Side chains at the interface between a nanobody and thioredoxin

A tryptophan sits just ahead of the active-site cysteines of thioredoxin from Paenibacillus, and its broad ring is the landmark of the surface this nanobody is modelled against. All structures and outcomes here are computed from predicted complexes and their interfaces, and none is measured.

Target sequence: MPIVELTDATFEEHIRKHPIVLVEFWAPWCKPCTAMTPVMEQLAAEAGGRASIAACNADVNFVAAVRYQLQGIPSLMVFKEGREFARKVGTQPLSVLLGMIESAHEADF

Starting nanobody: QLQLVESGGGLVQAGGSMRLSCAASRNVNIGGVGWHRQAPGKQRELVAKIRGTDTNYADSVKGRFTISRDNTKNTVYLQMNSLKVEDTAVYYCAALIKSDYRWYWGQGTQVTVSS

Predicted starting complex, target first:
């Protein structure tokens, strides 16, 4: 499944329309974010049917950064039914991201 | 300790102009920068953003506001012309800093447009 690119115009509609969304906030000049590229590709391959896997370039898309008070990049956030469920700041291994998605599936409303 | 410092806010009559500034407290490499505003009882909204030479504006301010940056001074400006009462809000800048990959937020500056 391809990774969905989110922008200021599409972010809120996307997290509202999909039950579980994992978003990576990144920027093209961010060296730690480059390390996340293969991790995000594997995540999309393994979890794309269980969650929408997305990325948001924080260098040009500022609305979510303000709304969710991002502290840095990369940031990995899981949204459940349009609300923030969990976040991690910094690079993360695949197992952590899969665990975040699984926890969101298991949580009560 | 890096800080973003906003200045230039205050009271202005409708139809008037005002320029806001957002300066980094030390010489750093600024990535993407945006101005946001929050009116009483409303959510914060993006007003303008700039990265390099690429600019983008909210529809409500397009043609009236201009964002610009001076990289030699680590300063971003928001020129606001033809101000309306509905532009009244707290304006704050936010910047993603390239050297540490972190977002920094200003404290906000009040802009009040009187009729």
């Amino acid at each position: 499944m391809p990774i969905v690119e989110l922008t200021d115009a599409t972010f809120e509609e996307h997290i509202r329309k999909h039950p579980i969304v994992l978003v990576e906030f990144w920027a093209p000049w961010c060296k730690p974010c480059t390390a996340m590229t293969p991790v995000m590709e594997q995540l999309a391959a393994e979890a794309g049917g269980r969650a929408s896997i997305a990325a948001c370039n924080a260098d040009v898309n500022f609305v979510a950064a303000v709304r969710y008070q991002l502290q840095g990049i990369p940031s990995l956030m899981v949204f459940k039914e349009g609300r923030e469920f969990a976040r991690k700041v910094g690079t993360q291994p695949l197992s952590v991201l899969l665990g975040m998605i699984e926890s969101a599936h298991e949580a009560d409303f | 300790q890096l800080q973003l410092v906003e200045s230039g806010g205050g009271l202005v009559q409708a139809g008037g102009s005002m320029r806001l500034s957002c300066a980094a407290s030390r010489n750093v490499n600024i990535g993407g920068v945006g101005w946001h505003r929050q009116a009483p009882g409303k959510q914060r909204e993006l007003v303008a953003k700039i990265r390099g030479t690429d600019t983008n504006y909210a529809d409500s301010v397009k043609g009236r506001f201009t964002i610009s940056r001076d990289n030699t001074k680590n300063t971003v400006y928001l020129q606001m012309n033809s101000l309306k009462v509905e532009d009244t809000a707290v304006y704050y800048c936010a910047a993603l800093i390239k050297s540490d990959y972190r977002w920094y937020w200003g404290q906000g500056t009040q802009v009040t447009v009187s009729s």

On the target, Trp29 lies in a loop, as do Ala58 to Asn61 and Gln69 to Ile73, while Phe62, Ala65 and Val66 belong to a helix. The nanobody meets this surface with its three binding loops, CDR1 to CDR3, and part of its framework. Each step makes one or more replacements in the running best and is compared with it.

Step 1. Q: The binder's Tyr101, in CDR3, lies against target Trp29, Cys30, Pro32 and Ile73, and shares a backbone hydrogen bond with Ile73. What does Tyr101Phe do? A: It is predicted to diminish binding and is set aside. The variant has no reliable placement on the target, so contacts cannot explain why losing only a hydroxyl matters.

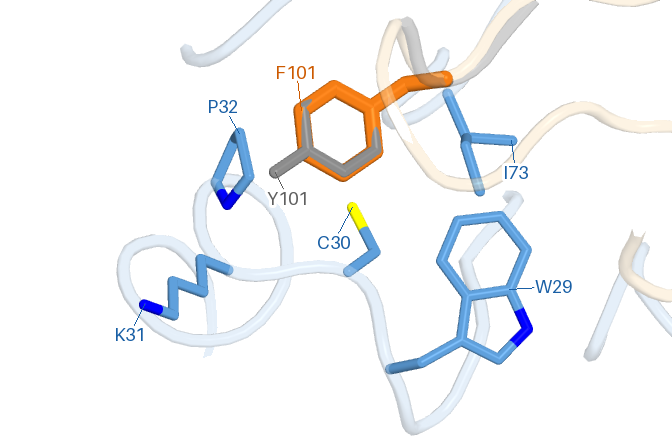
Tyr101Phe, with the old side chain in gray, the new one in orange, and target Trp29, Cys30, Pro32 and Ile73 in blue. In every panel, a dashed line is a polar contact in that particular model; the text follows the consensus of the predictions, so the two can differ.

Step 2. Q: Arg51 in CDR2 forms a salt bridge with target Asp59 and touches Val60, while Lys98 and Tyr101 in CDR3 both rest on target Trp29. How do Arg51His, Lys98Leu and Tyr101Leu fare together? A: The variant is predicted to bind far more weakly. Its position is uncertain. Losing the positive charge at 51 or the ring at 101 could contribute, but the effects cannot be separated.

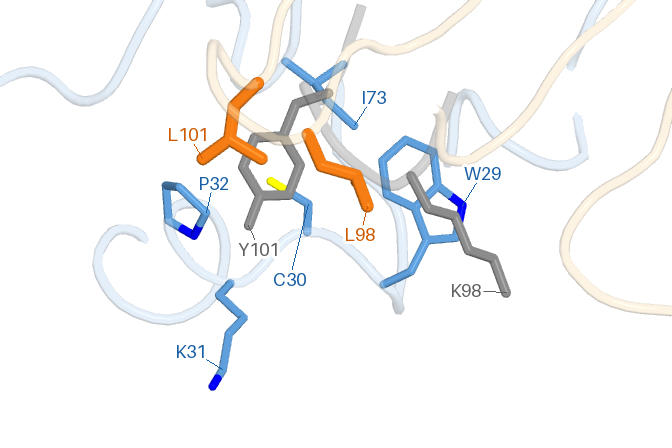
Tyr101Leu and Lys98Leu beside target Trp29, Pro32 and Ile73.

Step 3. Q: What if Tyr101Ser puts a small polar side chain where the binder's ring covers target Trp29, Cys30, Pro32 and Ile73? A: Binding is predicted to diminish. Serine keeps the backbone hydrogen bond to Ile73 but loses the packing, although framework Trp105 gains contact with target Gln69. The tyrosine probably buries surface that serine cannot reach.

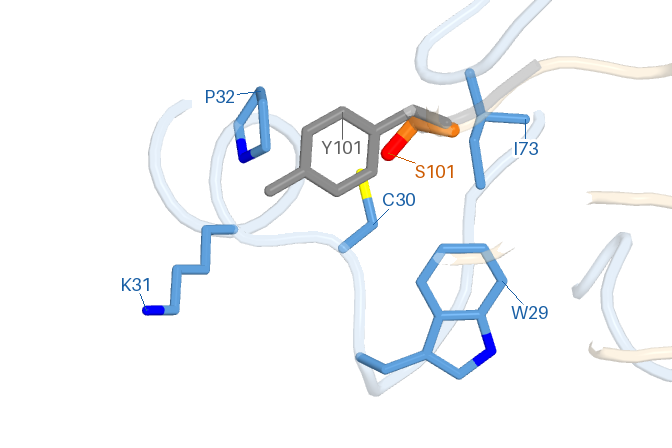
Tyr101Ser with target Trp29, Cys30, Pro32 and Ile73.

Step 4. Q: Trp103 in CDR3 sits among target Ala58, Phe62, Ala65, Leu70 and Gln71, its backbone hydrogen-bonded to that of Gln71. What follows from Trp103Phe? A: This replacement is predicted to boost binding, and it enters the running best. Phenylalanine keeps all those contacts. Elsewhere, binder Leu96 gains contact with target Asp59, and binder Arg51 leaves target Val60. The smaller ring may fit this mostly nonpolar hollow more comfortably, though its unchanged partners do not establish that.

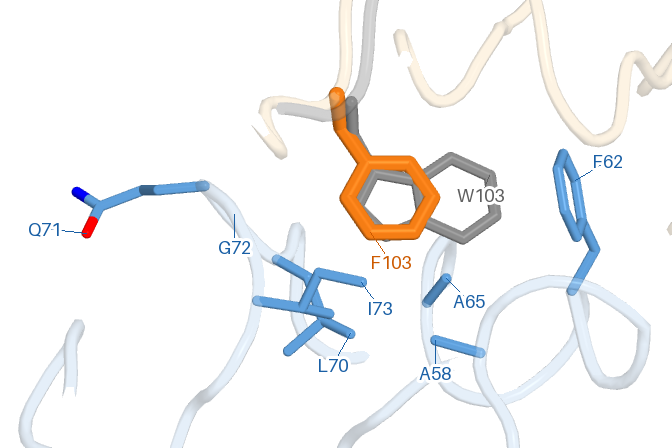
Trp103Phe among target Ala58, Phe62, Ala65, Leu70 and Gln71.

Step 5. Q: Tyr101Glu brings a negative charge to where the binder's tyrosine meets target Trp29, Cys30, Pro32 and Ile73. What happens? A: The design is predicted to bind more weakly. Glutamate retains only the Pro32 contact and the backbone bond to Ile73, and framework Gln43 loses its hydrogen bond to target Arg67. A carboxylate is probably a poor match for this nonpolar patch.

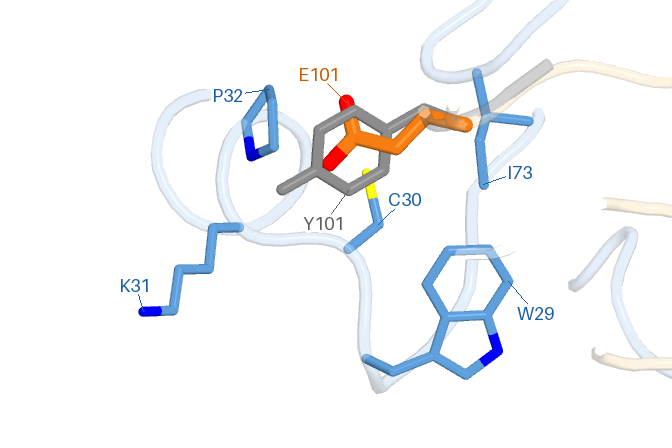
Tyr101Glu near target Trp29, Cys30, Pro32 and Ile73.

Step 6. Q: Leu96 in CDR3 touches target Trp29, Asp59 and Ile73. What is the effect of Leu96Asn, similar in size but polar? A: It is predicted to diminish binding sharply. No dependable arrangement of the complex emerges, but an amide between Trp29 and Ile73 would plausibly give up water without finding good hydrogen-bond partners.

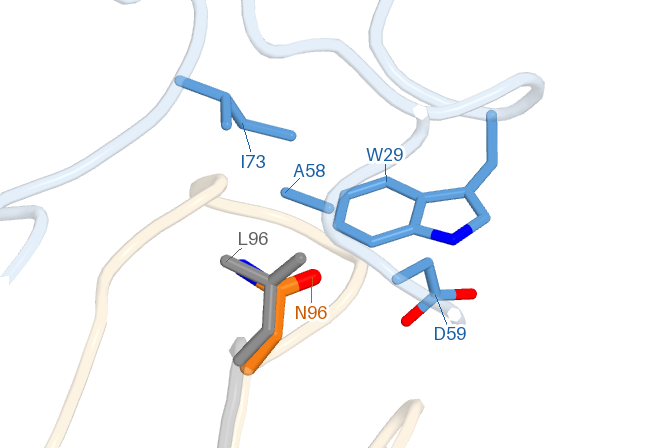
Leu96Asn laid onto the earlier design's pose, with target Trp29, Ala58, Asp59 and Ile73.

Step 7. Q: In CDR3, Ala94 grazes target Phe62, Tyr101 covers the target's Trp29 patch, and Phe103 fills the hollow beside target Leu70. What do Ala94Val, Tyr101Leu and Phe103His do? A: Much weaker binding is predicted, and the model cannot place the binder with confidence. Altering both aromatic contacts may be costly, though no single replacement can be blamed.

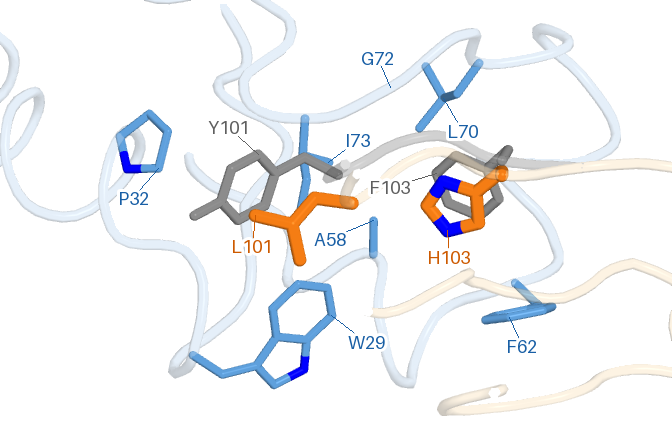
Tyr101Leu and Phe103His laid onto the earlier design's pose, with target Trp29, Pro32, Phe62 and Leu70.

Step 8. Q: Val33 in CDR1 makes only glancing contact with target Phe62. Does Val33Ala matter? A: The variant is predicted to bind more tightly and becomes the running best. Alanine likewise only grazes Phe62. Binder Arg51 regains target Val60, while binder Gln43 loses its hydrogen bond to target Arg67. These contacts do not clearly explain the gain; the smaller side chain may let the loop settle differently.

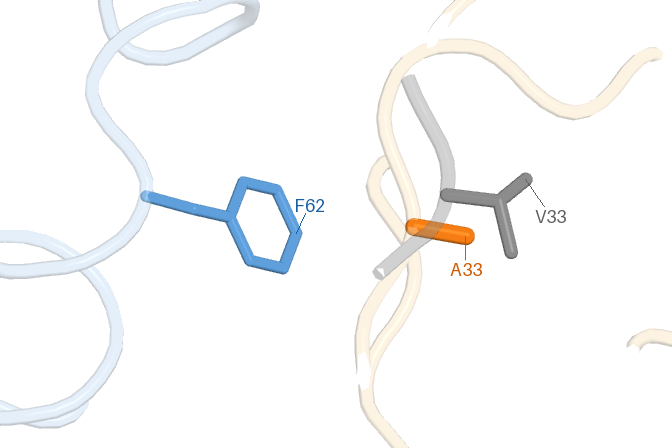
Val33Ala near target Phe62.

Step 9. Q: The binder's Leu96 and Tyr101 both touch target Trp29 and Ile73, and its Phe103 lies against target Phe62, Leu70 and their neighbours. What comes of Leu96Arg, Tyr101Leu and Phe103His? A: Together they are predicted to diminish binding greatly. There is no trustworthy structure to read, but a charge in leucine's nonpolar seat and two altered ring positions could each disturb the packing.

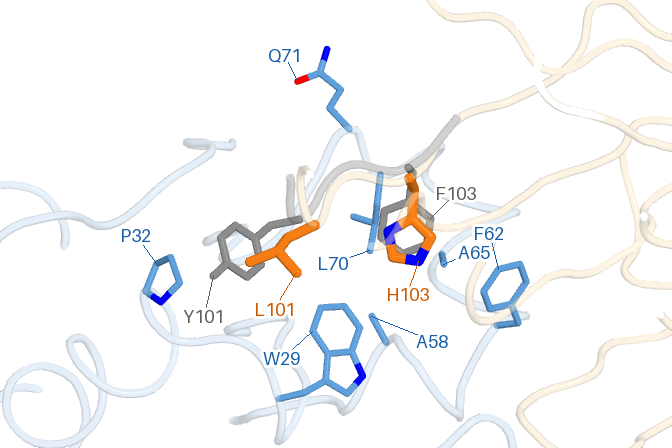
Phe103His and Tyr101Leu laid onto the earlier design's pose, with target Trp29, Pro32, Phe62 and Leu70.

Step 10. Q: Gly32 in CDR1 hydrogen-bonds to target Asp59 through its backbone. What happens when Gly32Val gives it a branched side chain? A: A boost in binding is predicted, and the valine is carried forward. It keeps the hydrogen bond and now presses against target Asp59 and Phe62, although binder Arg51 loses target Val60. Valine probably fills space that glycine leaves empty.

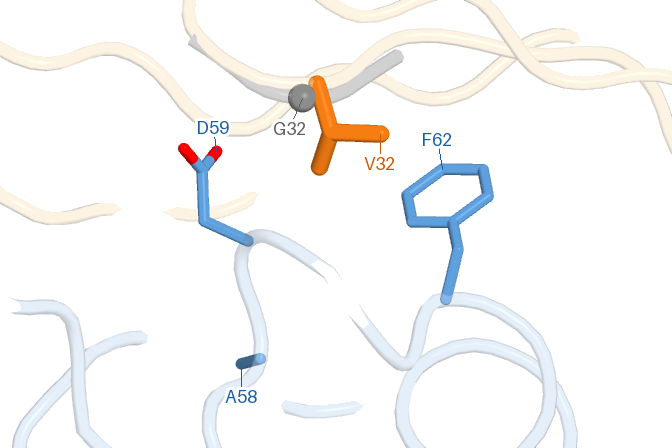
Gly32Val with target Ala58, Asp59 and Phe62.

Step 11. Q: Arg102 in CDR3 brushes target Gln71 and Gly72. How does Arg102Leu fare? A: Predicted binding is about the same, so arginine stays. Leucine makes equally faint contact, suggesting that this side chain contributes little to the interface.

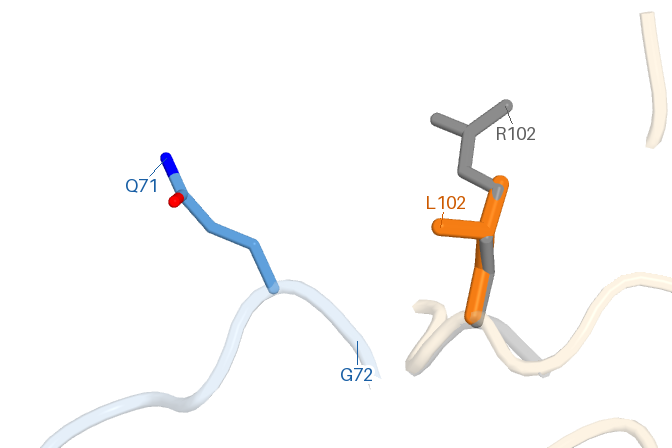
Arg102Leu beside target Gln71 and Gly72.

Step 12. Q: Gly31 in CDR1 scarcely reaches target Asp59. What does the longer, polar side chain of Gly31Gln do? A: It leaves predicted binding essentially unchanged and is not kept. Glutamine touches target Trp29 and Asp59 and hydrogen-bonds to the latter, and binder Arg51 gains a salt bridge there. Binder Val32 and Leu96, however, lose their hold on Asp59, so gains and losses may cancel.

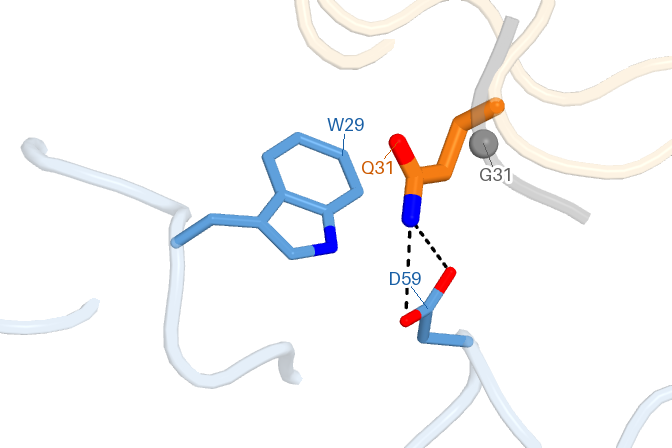
Gly31Gln with target Trp29 and Asp59.

Step 13. Q: Gly34 in CDR1 lies at the edge of contact with target Phe62. What follows from Gly34Ser? A: The design is predicted to bind far more weakly. Serine rests against Phe62, but framework Leu46 loses that ring and binder Val32 loses target Asp59. Despite contacts gained by binder Arg51 and Phe103, even this small side chain seems to shift the surrounding fit.

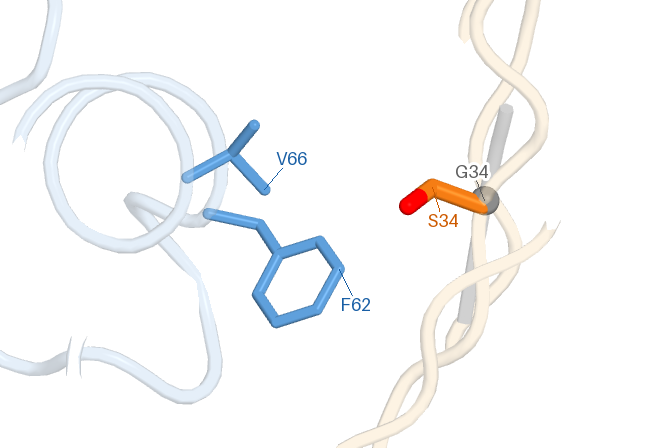
Gly34Ser near target Phe62 and Val66.

Step 14. Q: The binder's Asn29 in CDR1 has no consistent target contact, its Val32 meets target Asp59 and Phe62, and its Tyr101 covers the target's Trp29 patch. What is the net effect of Asn29Asp, Val32Thr and Tyr101Ser? A: Binding is predicted to stay about level, and the running best stands. Asp29 remains out of contact. Thr32 keeps valine's contacts and adds hydrogen bonds to target Asp59, while Ser101 holds only target Ile73. Since Tyr101Ser alone is unfavorable in step 3, the new bonds may offset it, but threonine is not tested separately.

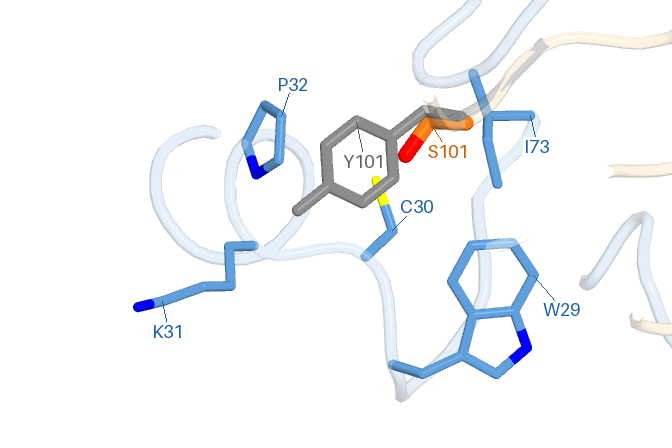
Tyr101Ser beside target Trp29, Cys30, Pro32 and Ile73.

Step 15. Q: Binder Ala33 grazes target Phe62, binder Leu96 touches target Trp29, Asp59 and Ile73, and Ile97 in CDR3 brushes Trp29. How do Ala33Leu, Leu96Thr and Ile97Val fare? A: They are predicted to diminish binding steeply. Thr96 keeps only Trp29, neither Leu33 nor Val97 makes lasting contact, and binder Val32 loses Asp59. Shortening position 96 and enlarging position 33 are plausible causes, given steps 6 and 8, though neither is isolated here.

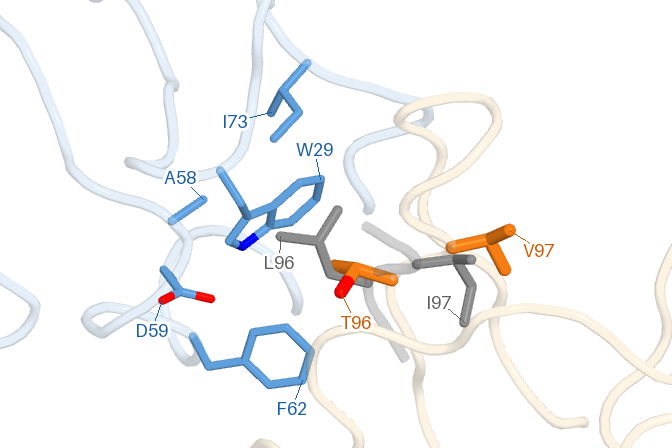
Leu96Thr and Ile97Val with target Trp29, Asp59, Phe62 and Ile73.

Step 16. Q: Binder Asn29 has no steady partner, binder Ile97 brushes target Trp29, and binder Phe103 occupies the hollow lined by target Ala58, Phe62, Ala65 and Leu70. What do Asn29Asp, Ile97Val and Phe103Tyr do? A: This variant is predicted to bind more tightly and becomes the running best. Tyr103 keeps the backbone bond to target Gln71 and all its packing except Ala58, while Asp29 and Val97 stay peripheral. Binder Arg51 gains a salt bridge to target Asp59 and contact with Val60, and binder Ala94 meets target Phe62. Asp59 loses its hydrogen bond with binder Val32 and its contact with binder Leu96. The gain may reflect this resettling and belongs to the replacements as a group.

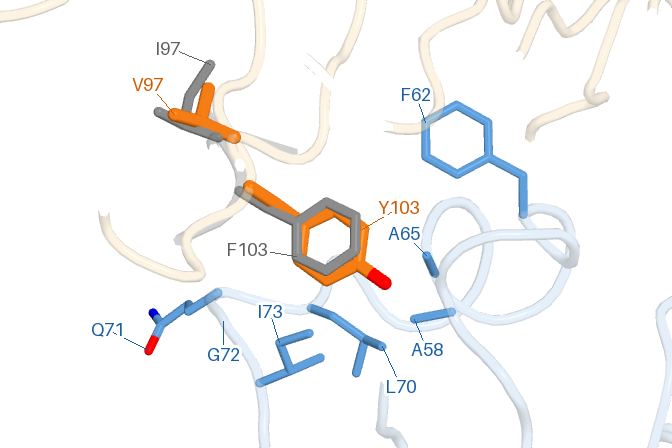
Phe103Tyr and Ile97Val with target Phe62, Ala65, Leu70 and Gln71.

The overall best is the design from step 16, which differs from the start by Asn29Asp, Gly32Val, Val33Ala, Ile97Val and Trp103Tyr. It is predicted to bind far more tightly than the starting nanobody, and its interface is modelled with confidence.

Final sequence: QLQLVESGGGLVQAGGSMRLSCAASRNVDIGVAGWHRQAPGKQRELVAKIRGTDTNYADSVKGRFTISRDNTKNTVYLQMNSLKVEDTAVYYCAALVKSDYRYYWGQGTQVTVSS

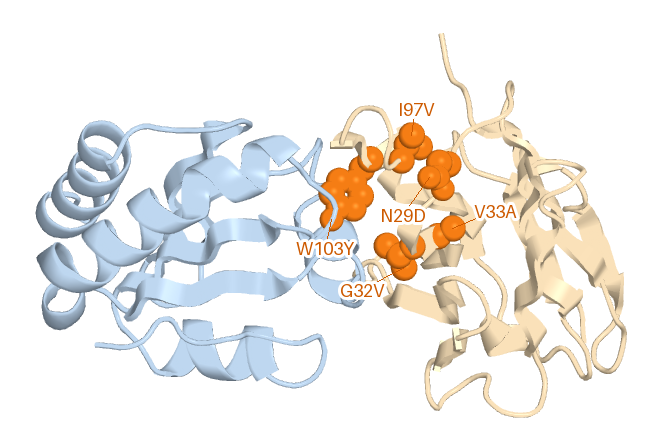
The whole final complex, with the target in pale blue, the binder in pale orange and side chains that differ from the start as orange spheres.

What does this target want from a binder? The predictions favor a CDR3 that covers its nonpolar surface: leucine at 96 against target Trp29 and Ile73, tyrosine at 101 over target Trp29, Cys30 and Pro32, and a six-membered aromatic ring at 103 beside target Phe62 and Leu70. Phenylalanine is favored there over tryptophan, and tyrosine serves in the best combination. The backbones at 101 and 103 also hydrogen-bond to target Ile73 and Gln71.

Around that core, the predictions favor a small branched side chain at binder position 32, alanine at 33 and glycine at 34. In the final model, binder Lys49 and Arg51 form salt bridges with target Asp8 and Asp59 respectively, while framework Leu46 and Trp105 lie along the target's helix.

The predictions argue against a polar or charged residue at binder position 96, serine at 34, and giving up Tyr101 without compensation. Histidine at 103 appears only in unfavorable combinations, so its own effect is unknown. The replacements tried at 31 and 102 make little predicted difference, and a new contact is always best weighed against those it displaces.